The starting design is a 117-residue nanobody (VHH) with this sequence: EVQLVESGGGLVQPGRSLTLSCAASGSNFAKYDMGWYRQAPGKQRELVAAIGSGGPYYADSVKGRFTISRDNAKNSIYLQMNSLRPEDTALYYCARDLESASGIMYWGQGTQVTVSS

It sits against a DUF4174 domain-containing protein from Microbulbifer agarilyticus, the target: MRRLSIYLITLAFTALTTTATAADQLKQYQWKQRVLLIHANENVGAVRLMLDQNQQAINERDLVWFLVSPSGIQSNREQDITPSLKQQITNTLKESPGAAAVLIGKDGSIKGRYSDLNLDVAFGLIDTMPMRKKEMSDP

Predicted starting complex, target first:
């Protein structure tokens, strides 16, 4: 019994490690959170300040953001950004040439592409969505 | 013009199964997100399951028992409901455009599911 228990624990850890790598994709947010992808170069600090100043409004809309710059990717999510998620974020931004920001709805589809990030415009769009209106009436 | 028509509701015993169907009119069916909501007596309408361009969503109360599926060739979604419980008793609505950027969502008229011994 003791030897069998040791082997079962080892196998479980190996399996968990494999599945965790496959699960870190943008689709994990589908039907849970809206996603805002942001590309910034020299104005990264100004963009970060704007995001920090709007933290409450961002959280109320279930919005996770990813700020891509030459120094890496920042986010309001708690977990580190894996290489696979980074690749998906950068590919999605490349598919939207000229956009500094891309808004993805809870259904996983792109709802807006913006040449400049304006949070009031993004919030305004989210607030028209039927699911958002239901969220506001269901605290 | 979009019309959503539900069917397949009925009276069933606990532990039994039902399949709901929703036929949608209009073009570009595959483009739109779709879902099933339910409204039990005295409660607000709640999202049960949804399907879009990605994988499906299920409310915690139905996970492992209900399966949403989509047939784009038939412009239809389905809800397979297994291991039905009395608390699943509700009017079930098909819906389209749950996360619509235009702010418009479309509903069917609903199909009643009653789970009673």

Numbering runs sequentially along each chain, without an antibody scheme. The structures and the shifts in binding all come from computed predictions, not measurements.

In the binder's CDR3 loop, Glu99 forms a salt bridge with target Arg34, and Leu98 lies against target Met131, their backbones joined by a hydrogen bond. Binder Ser100 and Met105 rest on target Pro130. Asp33 of CDR1, with Ala50 and Tyr57 of CDR2, meets the target's Trp31, while the binder's framework residue Arg45 makes a backbone hydrogen bond to target Lys134. This design is the first running best.

Hypothetically, would A50F make this binder worse at binding the target or better? Far worse, by prediction. The binder's Ala50 rests its methyl group on target Trp31, whereas the phenylalanine variant cannot be placed reliably on the target. Aromatic rings often pair well, but this spot probably lacks room for another ring. Ala50 stays.

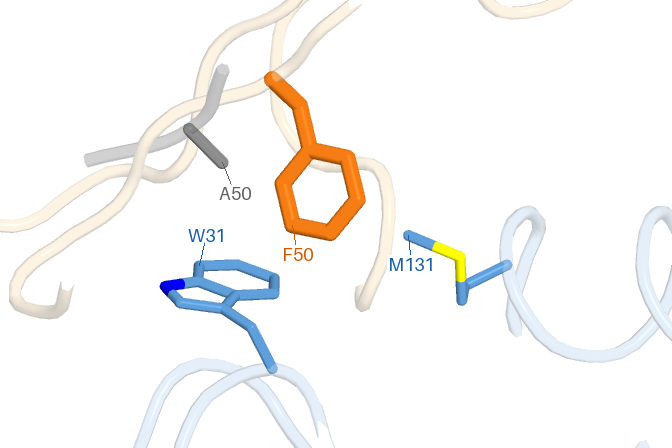
A50F beside target Trp31 and Met131, with the old side chain gray, the new one orange and the target's residues blue. Each close-up shows one of several predicted models, with close polar atoms joined by dashes; the text follows the consensus of the predictions, so the two can differ.

Relative to the running best, would D33L be expected to raise or lower binding? Lower it, most likely. Binder Asp33 touches target Trp31 and the similarly charged Asp107. Leucine removes that charge pairing and touches target Trp31 and Met131. Elsewhere, binder Ala101 reaches target Leu125, but binder Ala50 and Tyr57 lose Trp31, and binder Asp97 now lies near Asp107. The bulkier side chain may shift the whole fit, and the change is dropped.

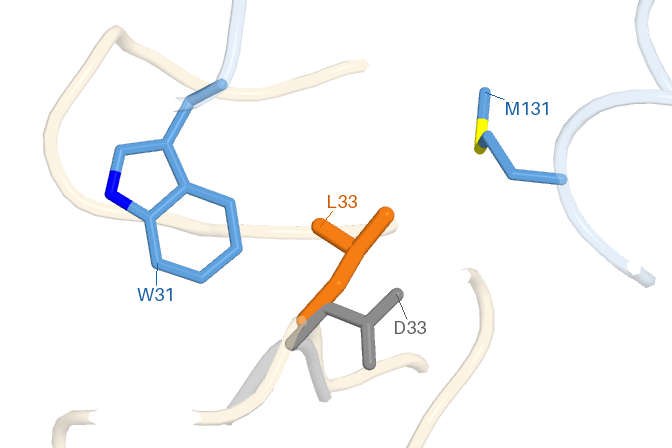
D33L near target Trp31 and Met131, with the old binder laid onto the new pose.

Rate L98I for predicted binding: helps, hurts, or neutral? Neutral, roughly. Like the binder's Leu98, isoleucine lies against target Met131 and keeps the hydrogen bond between their backbones. It also touches target Trp31, to no evident benefit. A hydrophobic side chain of the same size seems to do the same job, and the running best keeps leucine.

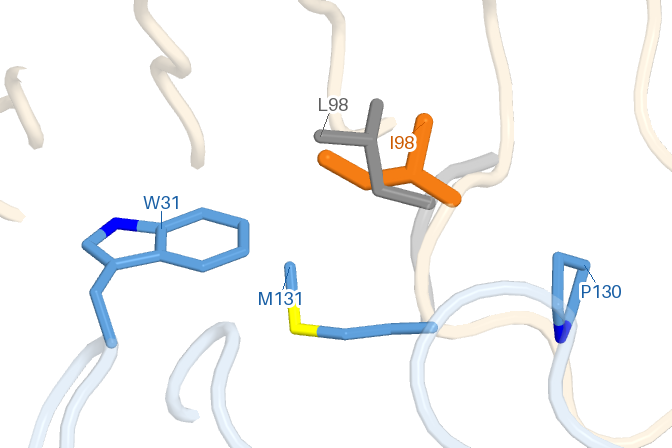
L98I with target Trp31, Pro130 and Met131.

In your opinion, does D33Y push the modelled affinity up or down? Down. Tyrosine keeps binder Asp33's contacts with target Trp31 and Asp107 and adds Met131. Binder Leu47 and Ala101 gain contact with target Met131 and Leu125, respectively. However, binder Arg45 loses its hydrogen bond to target Lys134, and binder Asp97 comes near the like charge of Asp107. As with leucine, extra bulk may disturb the surrounding fit, so the change is set aside.

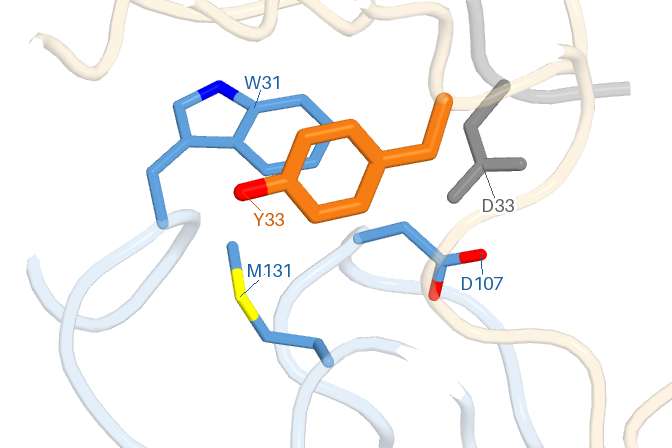
D33Y with target Trp31, Asp107 and Met131.

Would G52R be predicted to make this binder worse at binding the target or better? Neither, to any clear degree. Binder Gly52 only grazes target Gln30 and Trp31. Arginine reaches target Asp107, and binder Gly55 gains a backbone hydrogen bond to Trp31. Despite the opposite charges, no salt bridge appears, and the new contacts may only repay the cost of confining a long, flexible side chain. The running best is unchanged.

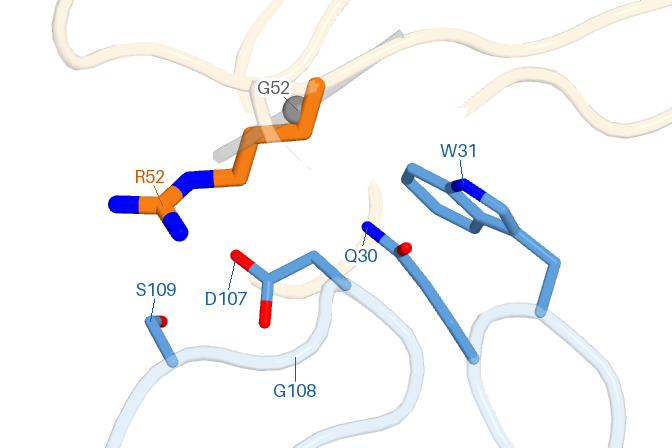
G52R near target Gln30, Trp31, Asp107, Gly108 and Ser109.

Compared with the running best, should G52Y/D97E be expected to raise or lower binding? Lower it sharply, most likely. Beforehand, binder Gly52 just brushes target Gln30 and Trp31, and binder Asp97 brushes target Pro130. Afterward, no dependable arrangement of the complex emerges. Both side chains grow, so crowding is plausible, but neither change can be singled out. Neither is kept.

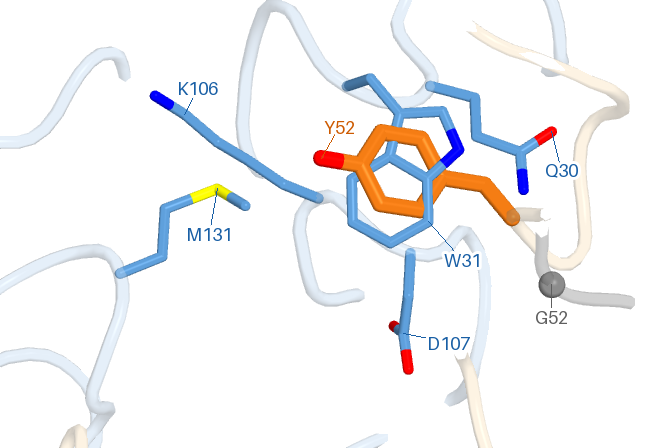
G52Y laid onto the earlier design's pose, near target Gln30, Trp31, Lys106, Asp107 and Met131.

How would you rate G55R/E99F: helps, hurts, or neutral? It hurts predicted binding badly. Binder Gly55 hardly meets target Gln30 and Trp31, but binder Glu99 is deeply engaged. Besides its salt bridge to target Arg34, it hydrogen-bonds to the backbone of target Lys106 and, through its own backbone, to target Lys111. The variant has no convincing placement and is discarded. Losing the glutamate is the natural suspect, though this pair alone cannot establish that.

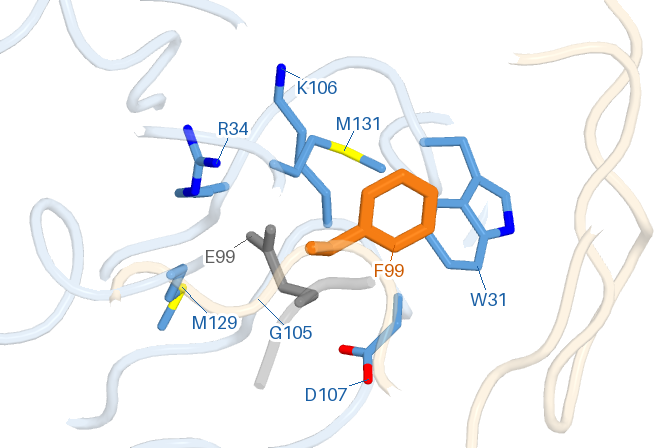
E99F from G55R/E99F, laid onto the earlier design's pose near target Trp31, Arg34, Lys106 and Met129.

What about E99F alone: does it send the computed affinity up or down? Far down. Binder Glu99 nestles among target Gly105, Lys106, Asp107, Lys111 and Met129, and with phenylalanine there the binder's position becomes uncertain. This change therefore suffices for a large loss without G55R, probably because the ring offers neither a charge for target Arg34 nor side-chain hydrogen bonds. Glu99 stays.

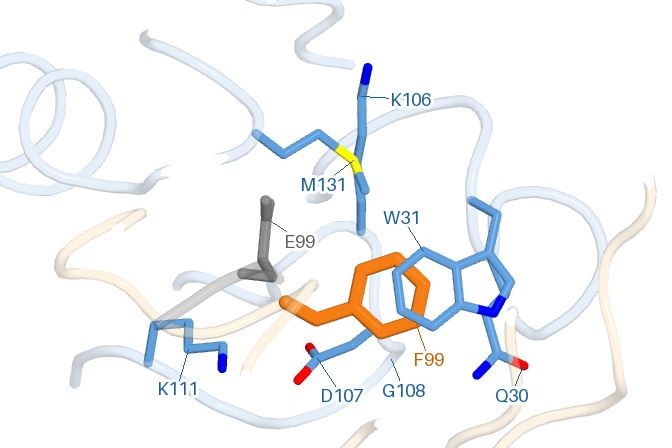
E99F laid onto the earlier design's pose, near target Trp31, Lys106, Asp107 and Lys111.

Hypothetically, would E99H leave this binder worse at binding the target or better? Much worse, the prediction says. No trustworthy complex takes the place of the network around binder Glu99. Histidine can form hydrogen bonds, but it has a different shape and no negative charge to offer target Arg34. Polarity alone appears insufficient, and the change is dropped.

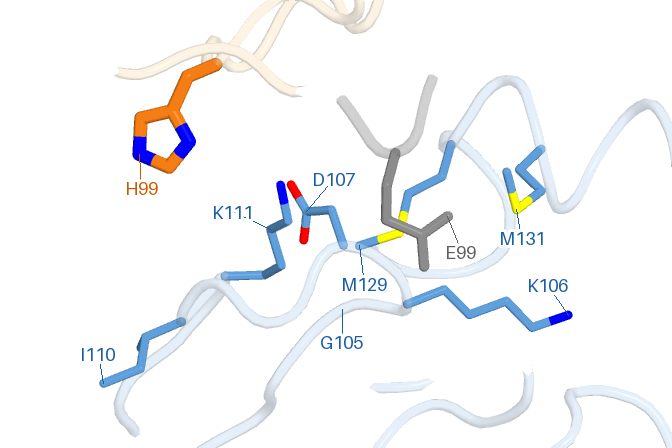
E99H laid onto the earlier design's pose, near target Gly105, Lys106, Asp107, Lys111 and Met129.

Against the running best, is L98V expected to raise or lower binding? Lower it greatly, most likely. Binder Leu98 has both side-chain contact and a backbone hydrogen bond with target Met131, while the valine variant finds no settled position. Isoleucine is tolerated and branches near the backbone just as valine does, so valine's smaller size is the likelier cause. Leu98 remains.

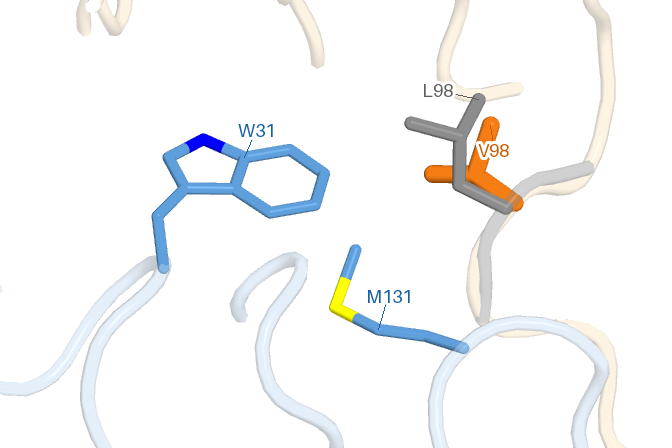
L98V with target Trp31 and Met131.

Rate the predicted effect of S100I: helps, hurts, or neutral? Hurts, and by a lot. The binder's small, polar Ser100 sits against target Pro130, and with isoleucine the complex cannot be modelled with confidence. A larger, branched side chain may crowd this surface or distort the loop beside binder Glu99. Serine is retained.

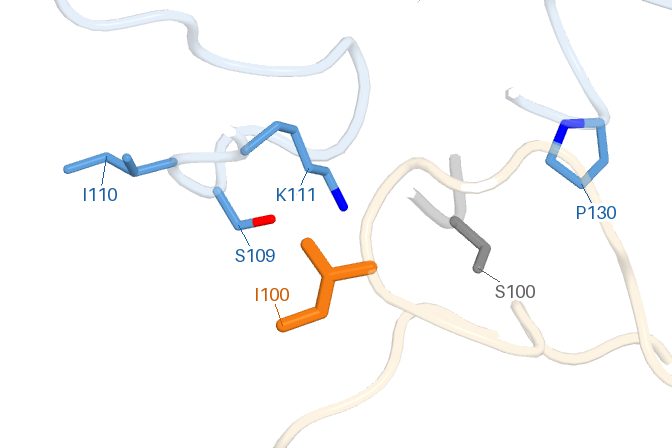
S100I laid onto the earlier design's pose, near target Ser109, Ile110, Lys111 and Pro130.

Would you say M105Y moves the predicted affinity up or down? Down, steeply. Binder Met105 leans on target Pro130, but the tyrosine variant yields no reliable picture of the interface. Although aromatic rings often sit well on proline, a broad, rigid ring may not fit where a flexible chain does. The change is not carried forward.

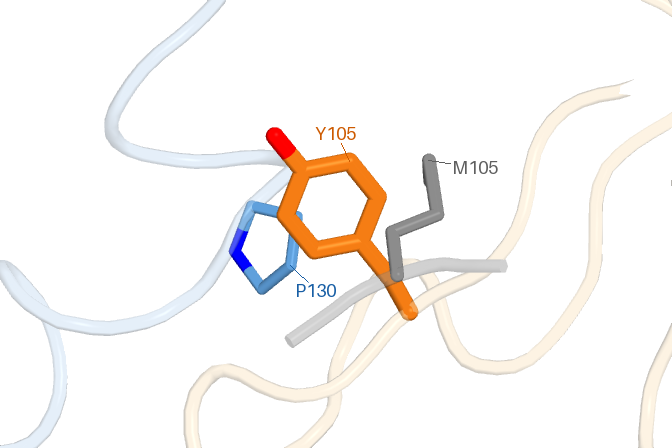
M105Y with target Pro130.

Hypothetically, would L98N/S100K make this binder worse at binding the target or better? Far worse, as modelled. Binder Leu98 and Ser100 rest on target Met131 and Pro130, respectively, and replacing both leaves the binding arrangement unresolved. Asparagine gives up hydrophobic surface, while lysine brings length and positive charge toward a region already rich in basic residues. Either or both could be responsible, and neither is kept.

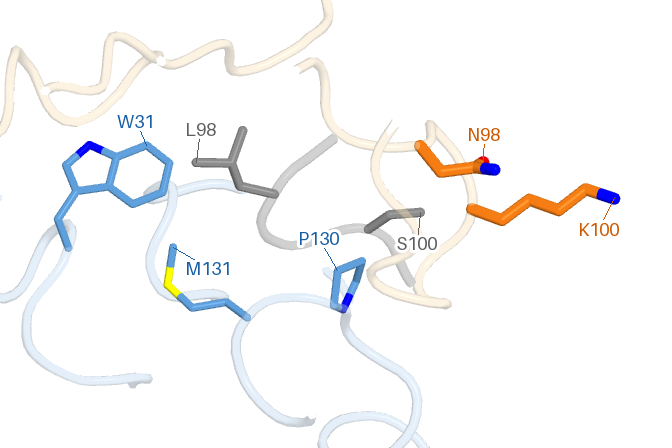
L98N/S100K laid onto the earlier design's pose, near target Trp31, Pro130 and Met131.

Relative to the running best, would M105E be expected to raise or lower binding? Raise it, most likely. Glutamate preserves binder Met105's contact with target Pro130 and adds a salt bridge to target Lys134. The binder's framework residues Tyr37 and Trp107 also settle against that lysine, although binder Arg45 loses its hydrogen bond to it. A flexible acidic side chain seems well suited to this basic stretch of helix. The variant becomes the running best.

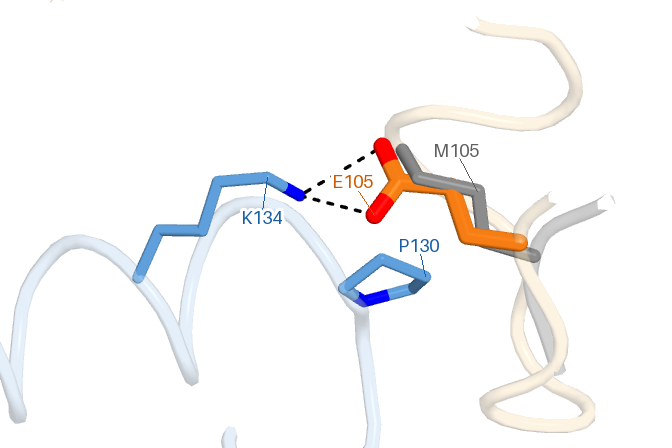
M105E with target Pro130 and Lys134.

Does G54Q/E99Y help predicted binding, hurt it, or prove neutral? It hurts severely. Binder Gly54 only skims target Gln30, whereas binder Glu99 holds the salt bridge to target Arg34, and the variant has no credible placement. The loss resembles those with other rings at position 99, though a contribution from G54Q cannot be excluded. The running best still carries only M105E.

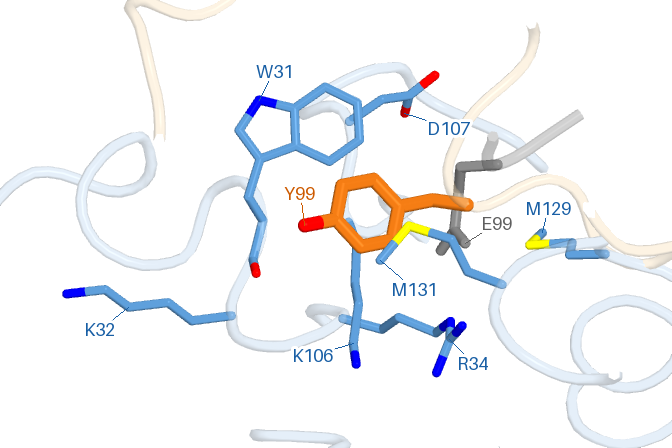
E99Y laid onto the earlier design's pose, near target Trp31, Lys32, Arg34, Lys106 and Asp107.

In your view, does G52A/Y57G push the modelled affinity up or down? Up. In the running best, binder Gly52 has no consistent contact, and binder Tyr57 lies against target Trp31 and Lys32. In the variant, Ala52 rests on target Trp31, Gly57 scarcely reaches it, and binder Gly55 gains a backbone hydrogen bond to it. Adding a methyl group and removing a ring may let CDR2 settle more snugly around the tryptophan, but neither change is tested alone. Both join M105E in the running best.

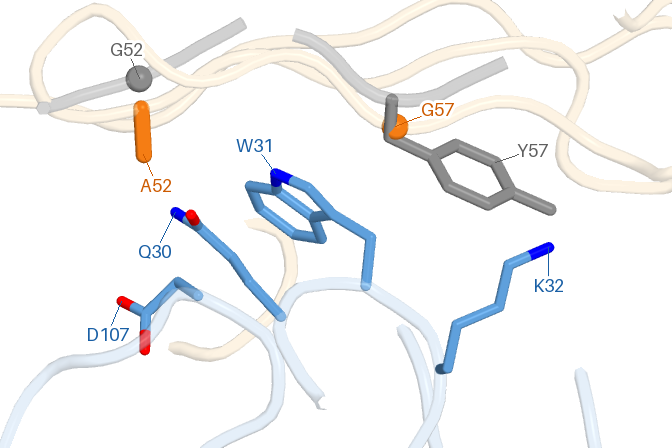
G52A/Y57G with target Gln30, Trp31, Lys32 and Asp107.

Hypothetically, would D33S make this binder worse at binding the target or better? Better, by prediction. Binder Asp33 touches target Trp31 and sits against the negative Asp107, while serine keeps only the Trp31 contact. Leucine and tyrosine also remove the charge yet fare worse, albeit in the starting design, so the benefit probably lies in easing repulsion without adding bulk. The change is kept.

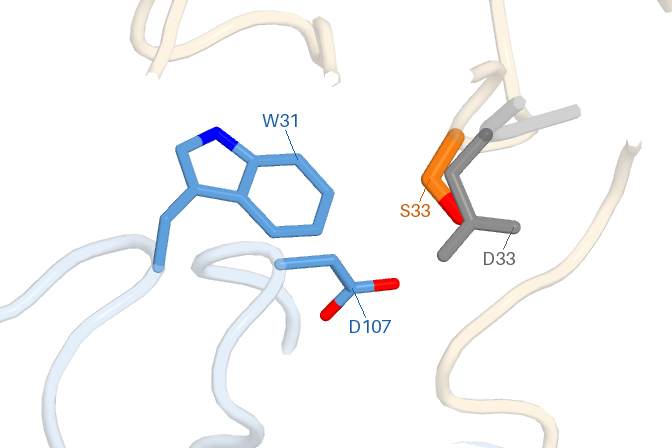
D33S with target Trp31 and Asp107.

The best design overall carries D33S/G52A/Y57G/M105E. It is predicted to bind far better than the start, with moderate confidence in its modelled interface. Its sequence is: EVQLVESGGGLVQPGRSLTLSCAASGSNFAKYSMGWYRQAPGKQRELVAAIASGGPGYADSVKGRFTISRDNAKNSIYLQMNSLRPEDTALYYCARDLESASGIEYWGQGTQVTVSS

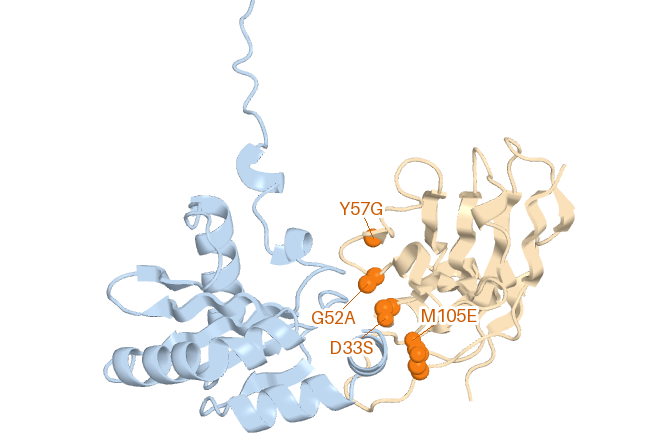
The whole final complex, with the target pale blue, the binder pale orange and the side chains that differ from the start as orange spheres.

Against this target, the predictions favor a binder anchored through CDR3, with acidic side chains facing basic partners. Binder Glu99 pairs with target Arg34 and hydrogen-bonds to the loop at target Lys106, while binder Glu105 pairs with target Lys134, flanked by framework Tyr37 and Trp107. Binder position 98 does best with leucine or isoleucine against target Met131, their backbone hydrogen bond intact, and position 100 with a small serine against target Pro130.

Around target Trp31, the predictions favor small binder residues: serine at 33, alanine at 50, and alanine at 52 together with glycine at 57, with the backbone of Gly55 supplying a hydrogen bond. On the binder, they argue against rings at 50, 99 or 105, a smaller side chain at 98, bulk at 33 or 100, and a negative charge at 33 beside the target's Asp107.